# Editing a minibinder against a bacterial nucleotidyltransferase domain

The target is a bacterial polymerase beta nucleotidyltransferase domain-containing protein.

Target sequence: MKNGIENRNILLKALKEVMEGEEGVLFAYLYGSYAYGVVHSESDIDVAVYLDPSDMKEYLKKEKKILSALIDKIHTDRIDLRILNVLPLLLQHHVLKEGIPILIKDEQGRIDFETRVMNRFFELKPYLDEYREMLFLRIKAGI

Starting binder: NPWAGDAAEFAGVSEETRLGVFRQFVRRAREAEAAGDFSEYNAYLIRQVRESPMFAPVRHLVR

Modelled complex:
């Protein structure tokens, strides 16, 4: 059996070829089970793309186009494609923390985006830590 | 042809792939709605899935 690392590299190459052909993709990540986890028959390929900033109509248009290209290239519709620009902060942070770069056309744009996400996450983290601590204390008390 | 407005986006793409794309968007809109995840883009997507003619062939998958 080909090991998971070689299969992942084949997938990354195919993903990169699609992303290179799509105008307006600035950078993209593979994340989720195909990046780090154990892949099973129900697993989706989790992909996040960062596009030239635009409106919701343009994002949907581009997402439709990119997803169709991915399905054609990889021959499966078990793909979960997300627009990184408009994801909730915690999912943006997750992608940046856990994701493997597929393509980086705009390295400075990636750095700027990552910095914004991490700064916003640090602003939120103390409140998340307080909430988890309160929840933990409730579990210990049996409430 | 319910796909006429998307012809440029799907040039050279099979009918099966087009249906797969729209089914994915319906599934994701349904999941976002069930989870109460009404970010601006999710709200836009939910509205498009319910109202846009491009989703008519697969709209039965919403609710």
């Amino acid at each position: 059996m080909k090991n998971g690392i070689e299969n992942r590299n084949i997938l990354l190459k195919a993903l990169k070829e699609v992303m290179e052909g799509e105008e307006g993709v600035l950078f993209a990540y593979l994340y989720g089970s195909y990046a780090y986890g154990v892949v099973h028959s129900e697993s989706d390929i989790d992909v996040a793309v960062y596009l030239d900033p635009s409106d919701m109509k343009e994002y949907l248009k581009k997402e439709k186009k990119i997803l169709s290209a991915l399905i054609d290239k990889i021959h499966t519709d078990r793909i979960d494609l997300r627009i990184l620009n408009v994801l909730p902060l915690l999912l943006q942070h997750h992608v940046l923390k856990e994701g493997i770069p597929i393509l980086i056309k705009d390295e400075q744009g990636r750095i700027d985006f990552e910095t914004r996400v991490m700064n916003r996450f640090f602003e939120l983290k103390p409140y998340l830590d307080e909430y988890r601590e309160m929840l933990f204390l409730r579990i210990k008390a049996g409430i | 042809n319910p796909w006429a407005g998307d012809a440029a986006e799907f040039a050279g793409v099979s009918e099966e792939t087009r249906l797969g794309v729209f089914r994915q968007f319906v599934r994701r809109a349904r999941e976002a709605e069930a989870a109460g995840d009404f970010s601006e883009y999710n709200a836009y997507l939910i509205r498009q899935v319910r109202e846009s003619p491009m989703f008519a062939p697969v709209r039965h998958l919403v609710r």

Every structure and effect on binding described here comes from computation, not experiment.

## Helix 1, helix 2 and the loop between them

Q: In helix 1, the binder's Glu9 touches the target's Lys61 and forms a salt bridge with its Lys64. What does Glu9→His do to binding strength?

A: Predicted strength decreases, so the starting design remains the baseline. His9 reaches the target's Lys64 and Lys65, but binder Phe10 and Val13 leave target Ser68. A mostly neutral histidine probably cannot replace the charge pair.

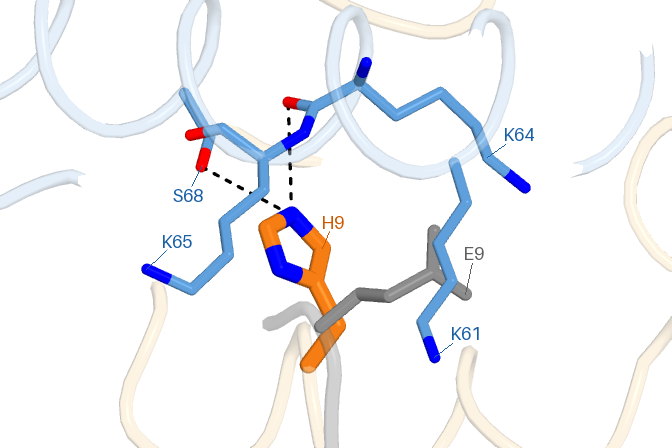
Glu9→His near target Lys61, Lys64, Lys65 and Ser68, with the old side chain gray, the new one orange and target residues blue. In every panel, a dashed line is a polar contact in that particular model; the text goes by what most predictions agree on, which may be fewer bonds.

Q: In helix 2, binder Arg28 pairs with target Glu63, hydrogen-bonds to the Leu81 backbone and lies against the like-charged Arg82. Is the effect of Arg28→Glu positive, negative or null?

A: Strongly negative in the prediction, with no reliable binding arrangement. Glutamate would likely repel target Glu63, and it cannot donate the backbone hydrogen bond.

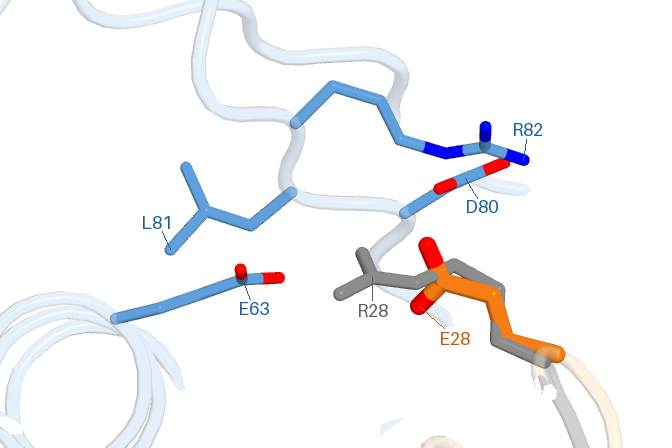
Arg28→Glu overlaid on the earlier pose, beside target Glu63, Asp80, Leu81 and Arg82.

Q: The binder's loop residue Val13 rests against target Ser68. How does the Val13→Ile mutant compare with the baseline?

A: Its predicted affinity falls short. Ile13 only grazes target Ser68 and Asp72, so the larger branched side chain may fit less well.

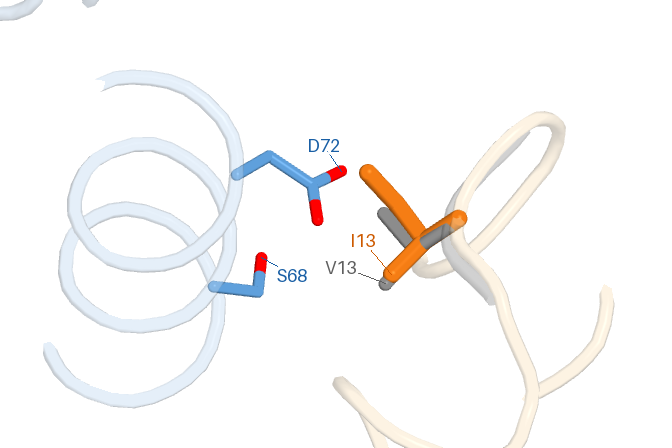
Val13→Ile beside target Ser68 and Asp72.

## Helices 2 and 3 and the outlying positions

Q: Binder Gln24, in helix 2, touches target Leu67 and hydrogen-bonds to the Asp77 and Ile79 backbones. Binder Tyr44, in helix 3, covers target Met56, Lys57 and Leu60. Would Gln24→His + Tyr44→Met make the binder better?

A: Probably, yes. The predicted gain is large, and this mutant becomes the baseline. His24 hydrogen-bonds to target Glu63 and touches Leu67, Asp80 and Leu81, while binder Arg27 takes over the Ile79 backbone bond. Met44 keeps tyrosine's partners. The histidine ring may suit this partly polar site, but the edits' contributions cannot be separated.

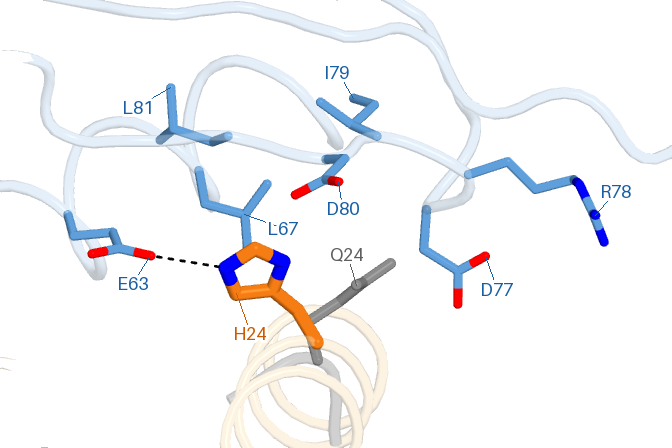
Gln24→His among target Glu63, Leu67, Asp77, Ile79, Asp80 and Leu81.

Q: Binder Ala8, in helix 1, has no lasting target contact, while Phe25, in helix 2, lies on target Leu60, Glu63 and Lys64. Is Ala8→Glu + Phe25→Leu a gain-of-binding mutant?

A: No, it is predicted to be about neutral and is not kept. Glu8 stays off the target, and Leu25 retains only target Lys64. The contacts do not explain this tolerance.

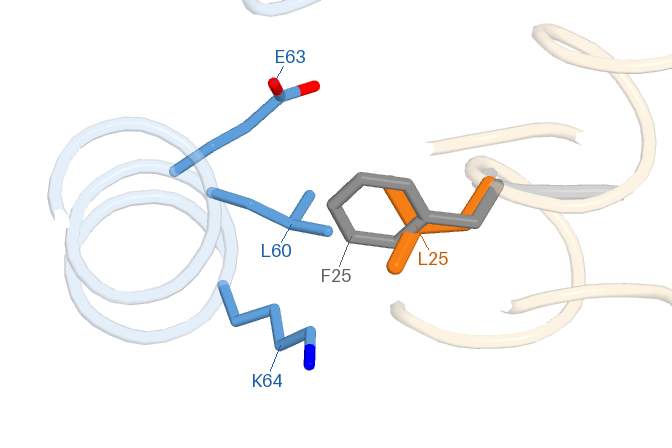
Phe25→Leu beside target Leu60, Glu63 and Lys64.

Q: The binder's loop residues Asn1 and Leu61 make no consistent target contact. How does Asn1→Ser + Leu61→Glu affect binding strength?

A: Predicted strength is essentially unaffected, and the baseline stays. Neither replacement engages the target, which likely explains why.

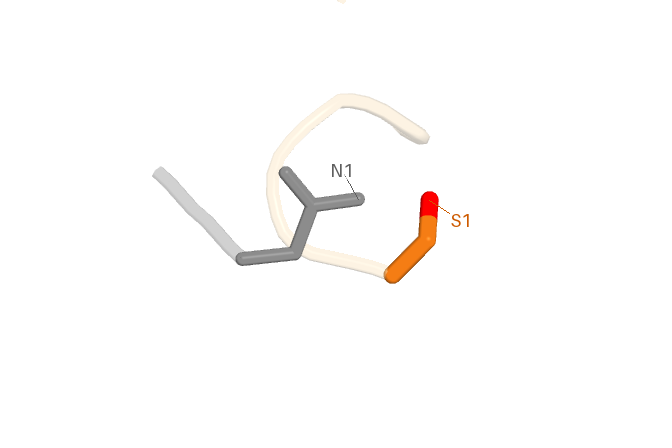
Asn1→Ser with the old binder overlaid on the new pose and no target residue near enough to draw.

Q: Binder Gly20, in helix 2, skims target Ile71 and Asp77, while Glu40, in helix 3, touches target Met56. Is Gly20→Arg + Glu40→Leu positive, negative or null for affinity?

A: Negative, as modelled. Arg20 touches target Ile71 and forms a salt bridge with Asp77, and Leu40 stays on Met56. However, binder His24 loses target Glu63 and Leu81. The new charge pair may come at that cost, though either edit could be responsible.

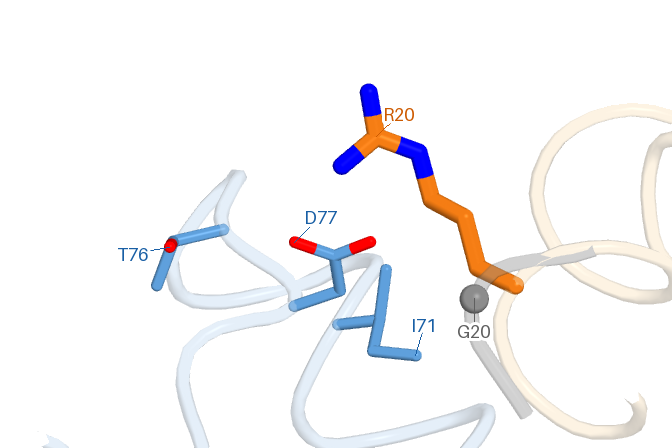
Gly20→Arg near target Ile71, Thr76 and Asp77.

Q: In helix 2, binder Thr17 touches target Ser68 and Ile71 and hydrogen-bonds to Asp72. How does Thr17→Trp compare with the baseline?

A: It falls short in predicted affinity. Trp17 keeps only target Ile71. The bulky ring probably cannot reproduce the close fit and hydrogen bond of a small hydroxyl side chain.

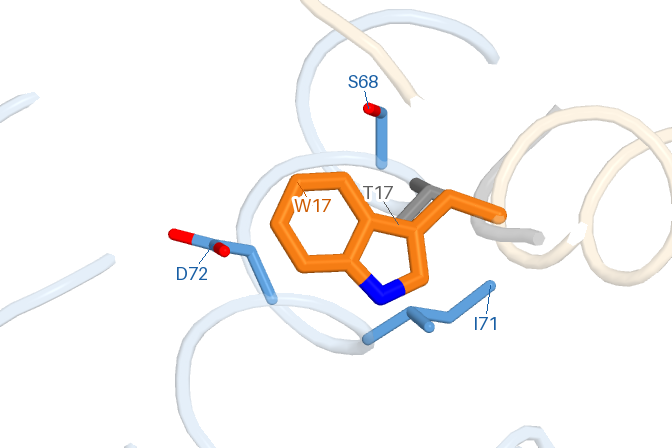
Thr17→Trp beside target Ser68, Ile71 and Asp72.

Q: Binder Gly20 sits near target Ile71 and Asp77. Binder Tyr41, in helix 3, contacts target Met56, Tyr59, Leu60 and Val86 and hydrogen-bonds to Glu63. Would Gly20→Glu + Tyr41→Phe improve the binder?

A: Probably not; it looks far worse, and no dependable complex is predicted. Glu20 could repel target Asp77, and Phe41 lacks the hydroxyl for Glu63. Either or both may be to blame.

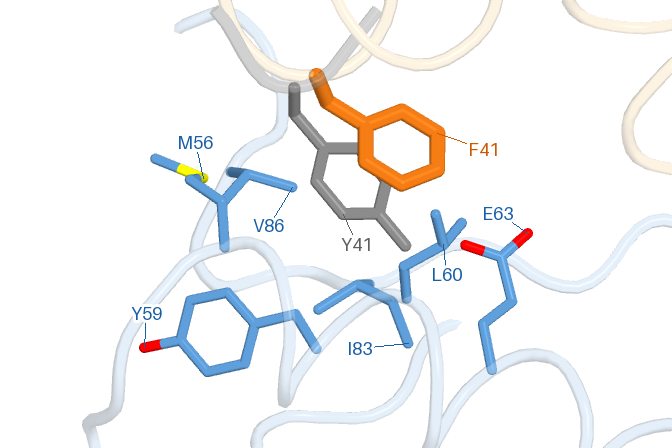
Tyr41→Phe overlaid on the earlier pose, among target Met56, Tyr59, Leu60, Glu63, Ile83 and Val86.

Q: Binder Arg28 links to target Glu63 and the Leu81 backbone, alongside Arg82. Does Arg28→Phe count as a gain of binding?

A: No, it is predicted to lose binding. Phe28 touches target Arg82 but makes neither polar link. Together with the glutamate result, this suggests that arginine's bonds outweigh the nearby like charge.

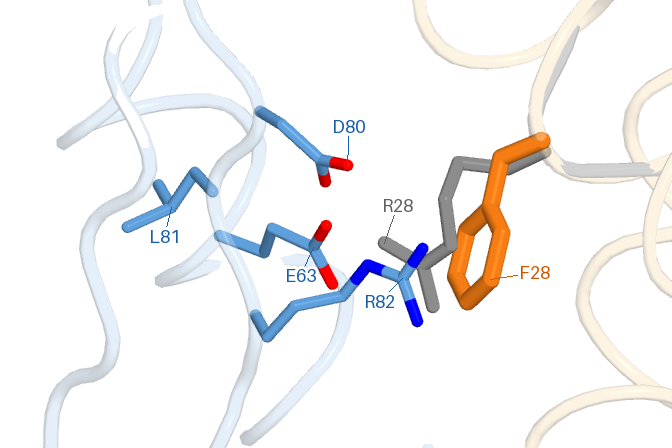
Arg28→Phe beside target Glu63, Asp80, Leu81 and Arg82.

## Around the target's Lys64, Ser68 and Asp77

Q: Binder Phe10, in helix 1, touches target Lys64, and binder Phe25 spans target Leu60, Glu63 and Lys64. What is the impact of Phe10→Gln + Phe25→Met?

A: Predicted binding hardly changes, so neither edit is kept. Gln10 lets go of the target, while Met25 preserves the ring's contacts. A flexible nonpolar chain can apparently fill that space.

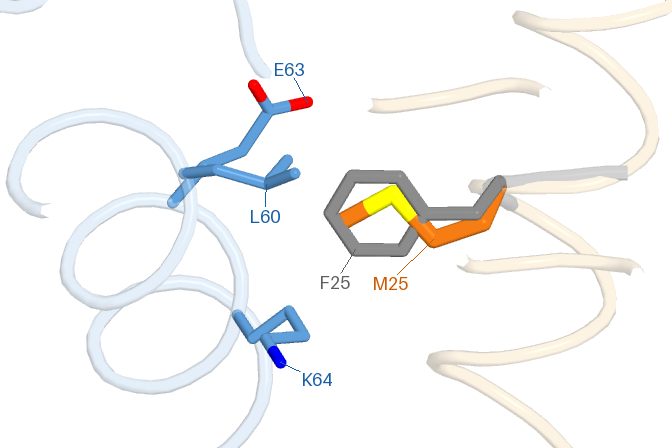
Phe25→Met beside target Leu60, Glu63 and Lys64.

Q: In helix 2, binder Val21 nestles against target Leu67 and Ser68. Is Val21→Phe positive, negative or null?

A: Negative for computed affinity. Phe21 trades those partners for target Lys64, and binder Thr17 loses target Ile71. The ring is probably too large for the site.

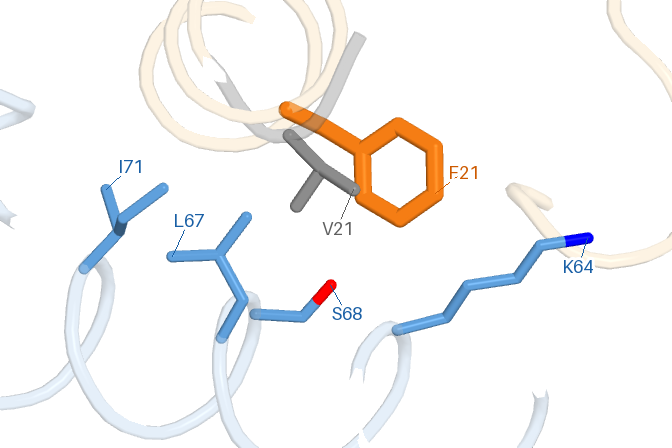
Val21→Phe among target Lys64, Leu67, Ser68 and Ile71.

Q: Binder Arg23, also in helix 2, forms a salt bridge with target Asp77. How does Arg23→Lys compare with the baseline?

A: It is predicted to match it closely and is not adopted. Lys23 keeps the bridge, suggesting that either positive side chain serves.

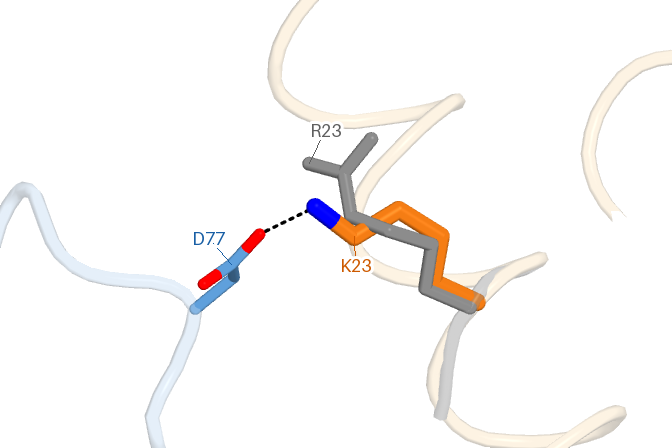
Arg23→Lys beside target Asp77.

Q: In the current baseline, binder Val13 only brushes target Ser68. Would Val13→Pro make the binder better?

A: Probably not; predicted binding looks unchanged, and valine stays. Pro13 makes the same faint contact. This loop may accept a compact residue more readily than the longer isoleucine, although that was tried on the starting design.

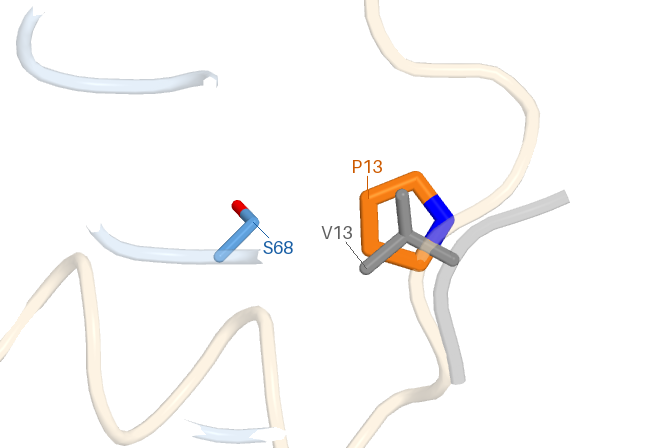
Val13→Pro beside target Ser68.

Q: Binder Phe25 covers target Leu60, Glu63 and Lys64. Is Phe25→Leu, on its own, a gain-of-binding edit?

A: No, predicted binding is about neutral, and the baseline holds. Leu25 again touches only target Lys64. With the methionine mutant, this suggests that an aromatic ring is optional here.

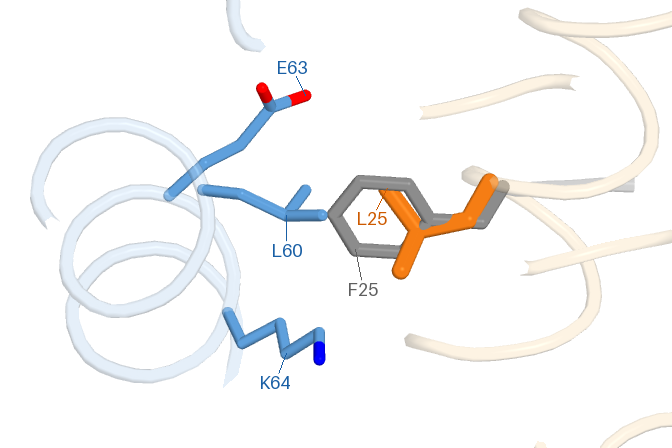
Phe25→Leu as a single edit, near target Leu60, Glu63 and Lys64.

## Helix 3 and the target's Leu60

Q: Binder Met44 lies across target Met56, Lys57 and Leu60. What does Met44→Asp do to binding strength?

A: Predicted strength decreases. Asp44 holds no lasting contact, and binder Arg28 loses its bond to the target's Leu81 backbone. A short, charged side chain probably suits this largely greasy patch poorly.

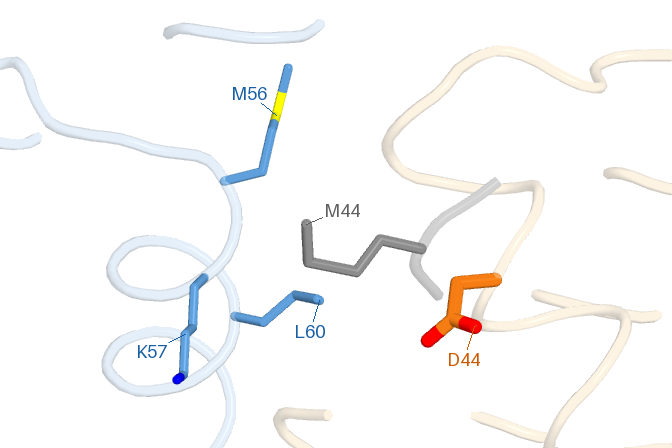
Met44→Asp near target Met56, Lys57 and Leu60.

Q: Binder Gln48 touches target Leu60 and hydrogen-bonds to Lys64. Is Gln48→Ser positive, negative or null?

A: Strongly positive in the prediction, making this the new baseline. Ser48 keeps the hydrogen bond. Binder Leu45 replaces Met44 against target Leu60, and binder Phe10 gains target Lys61 and Lys65. The shorter side chain may let the surfaces settle together while still holding the lysine.

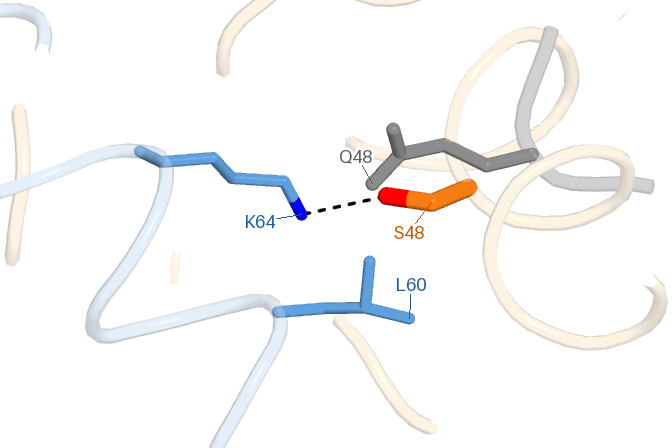
Gln48→Ser beside target Leu60 and Lys64.

Q: Binder Ser48 hydrogen-bonds to target Lys64. How does Ser48→Ala compare with the baseline?

A: It falls far short in the prediction, yielding no trustworthy bound structure, so serine stays. Alanine lacks only the hydroxyl, which suggests that small size is insufficient without the hydrogen bond.

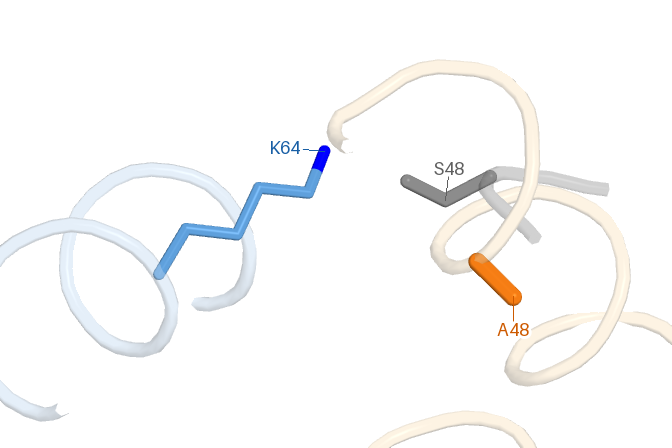
Ser48→Ala overlaid on the earlier pose, beside target Lys64.

## What this target wants from a binder

The best design carries Gln24→His + Tyr44→Met + Gln48→Ser. It has a confidently modelled interface and is predicted to bind far better than the start.

Final binder: NPWAGDAAEFAGVSEETRLGVFRHFVRRAREAEAAGDFSEYNAMLIRSVRESPMFAPVRHLVR

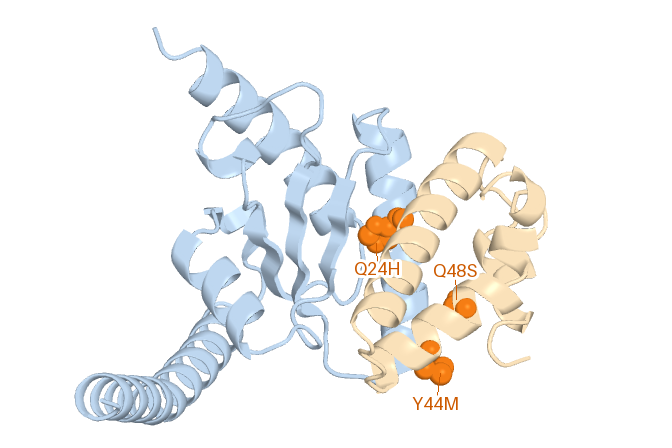
The final complex, with the target pale blue, the binder pale orange and the side chains changed from the start as orange spheres.

The predictions favor a binder that surrounds the target's Glu63 with polar partners: Arg28, His24 and Tyr41. Arg28 has the clearest support, since the other two were changed only in paired edits. At the target's Lys64, they favor a small hydrogen-bonding side chain at binder position 48, with Asp6 supplying a salt bridge.

Binder position 44 appears to need a sizeable, largely nonpolar residue over target Met56, while compact Thr17 and Val21 suit the surface from target Leu67 to Asp72. There is more freedom at binder position 25, which accepts Phe, Leu or Met, and at position 23, which accepts Arg or Lys.

The predictions argue against bulky rings at binder positions 17 and 21, His at 9, Ile at 13, acids at 28 or 44, and removing the polar groups of Arg28 or Ser48.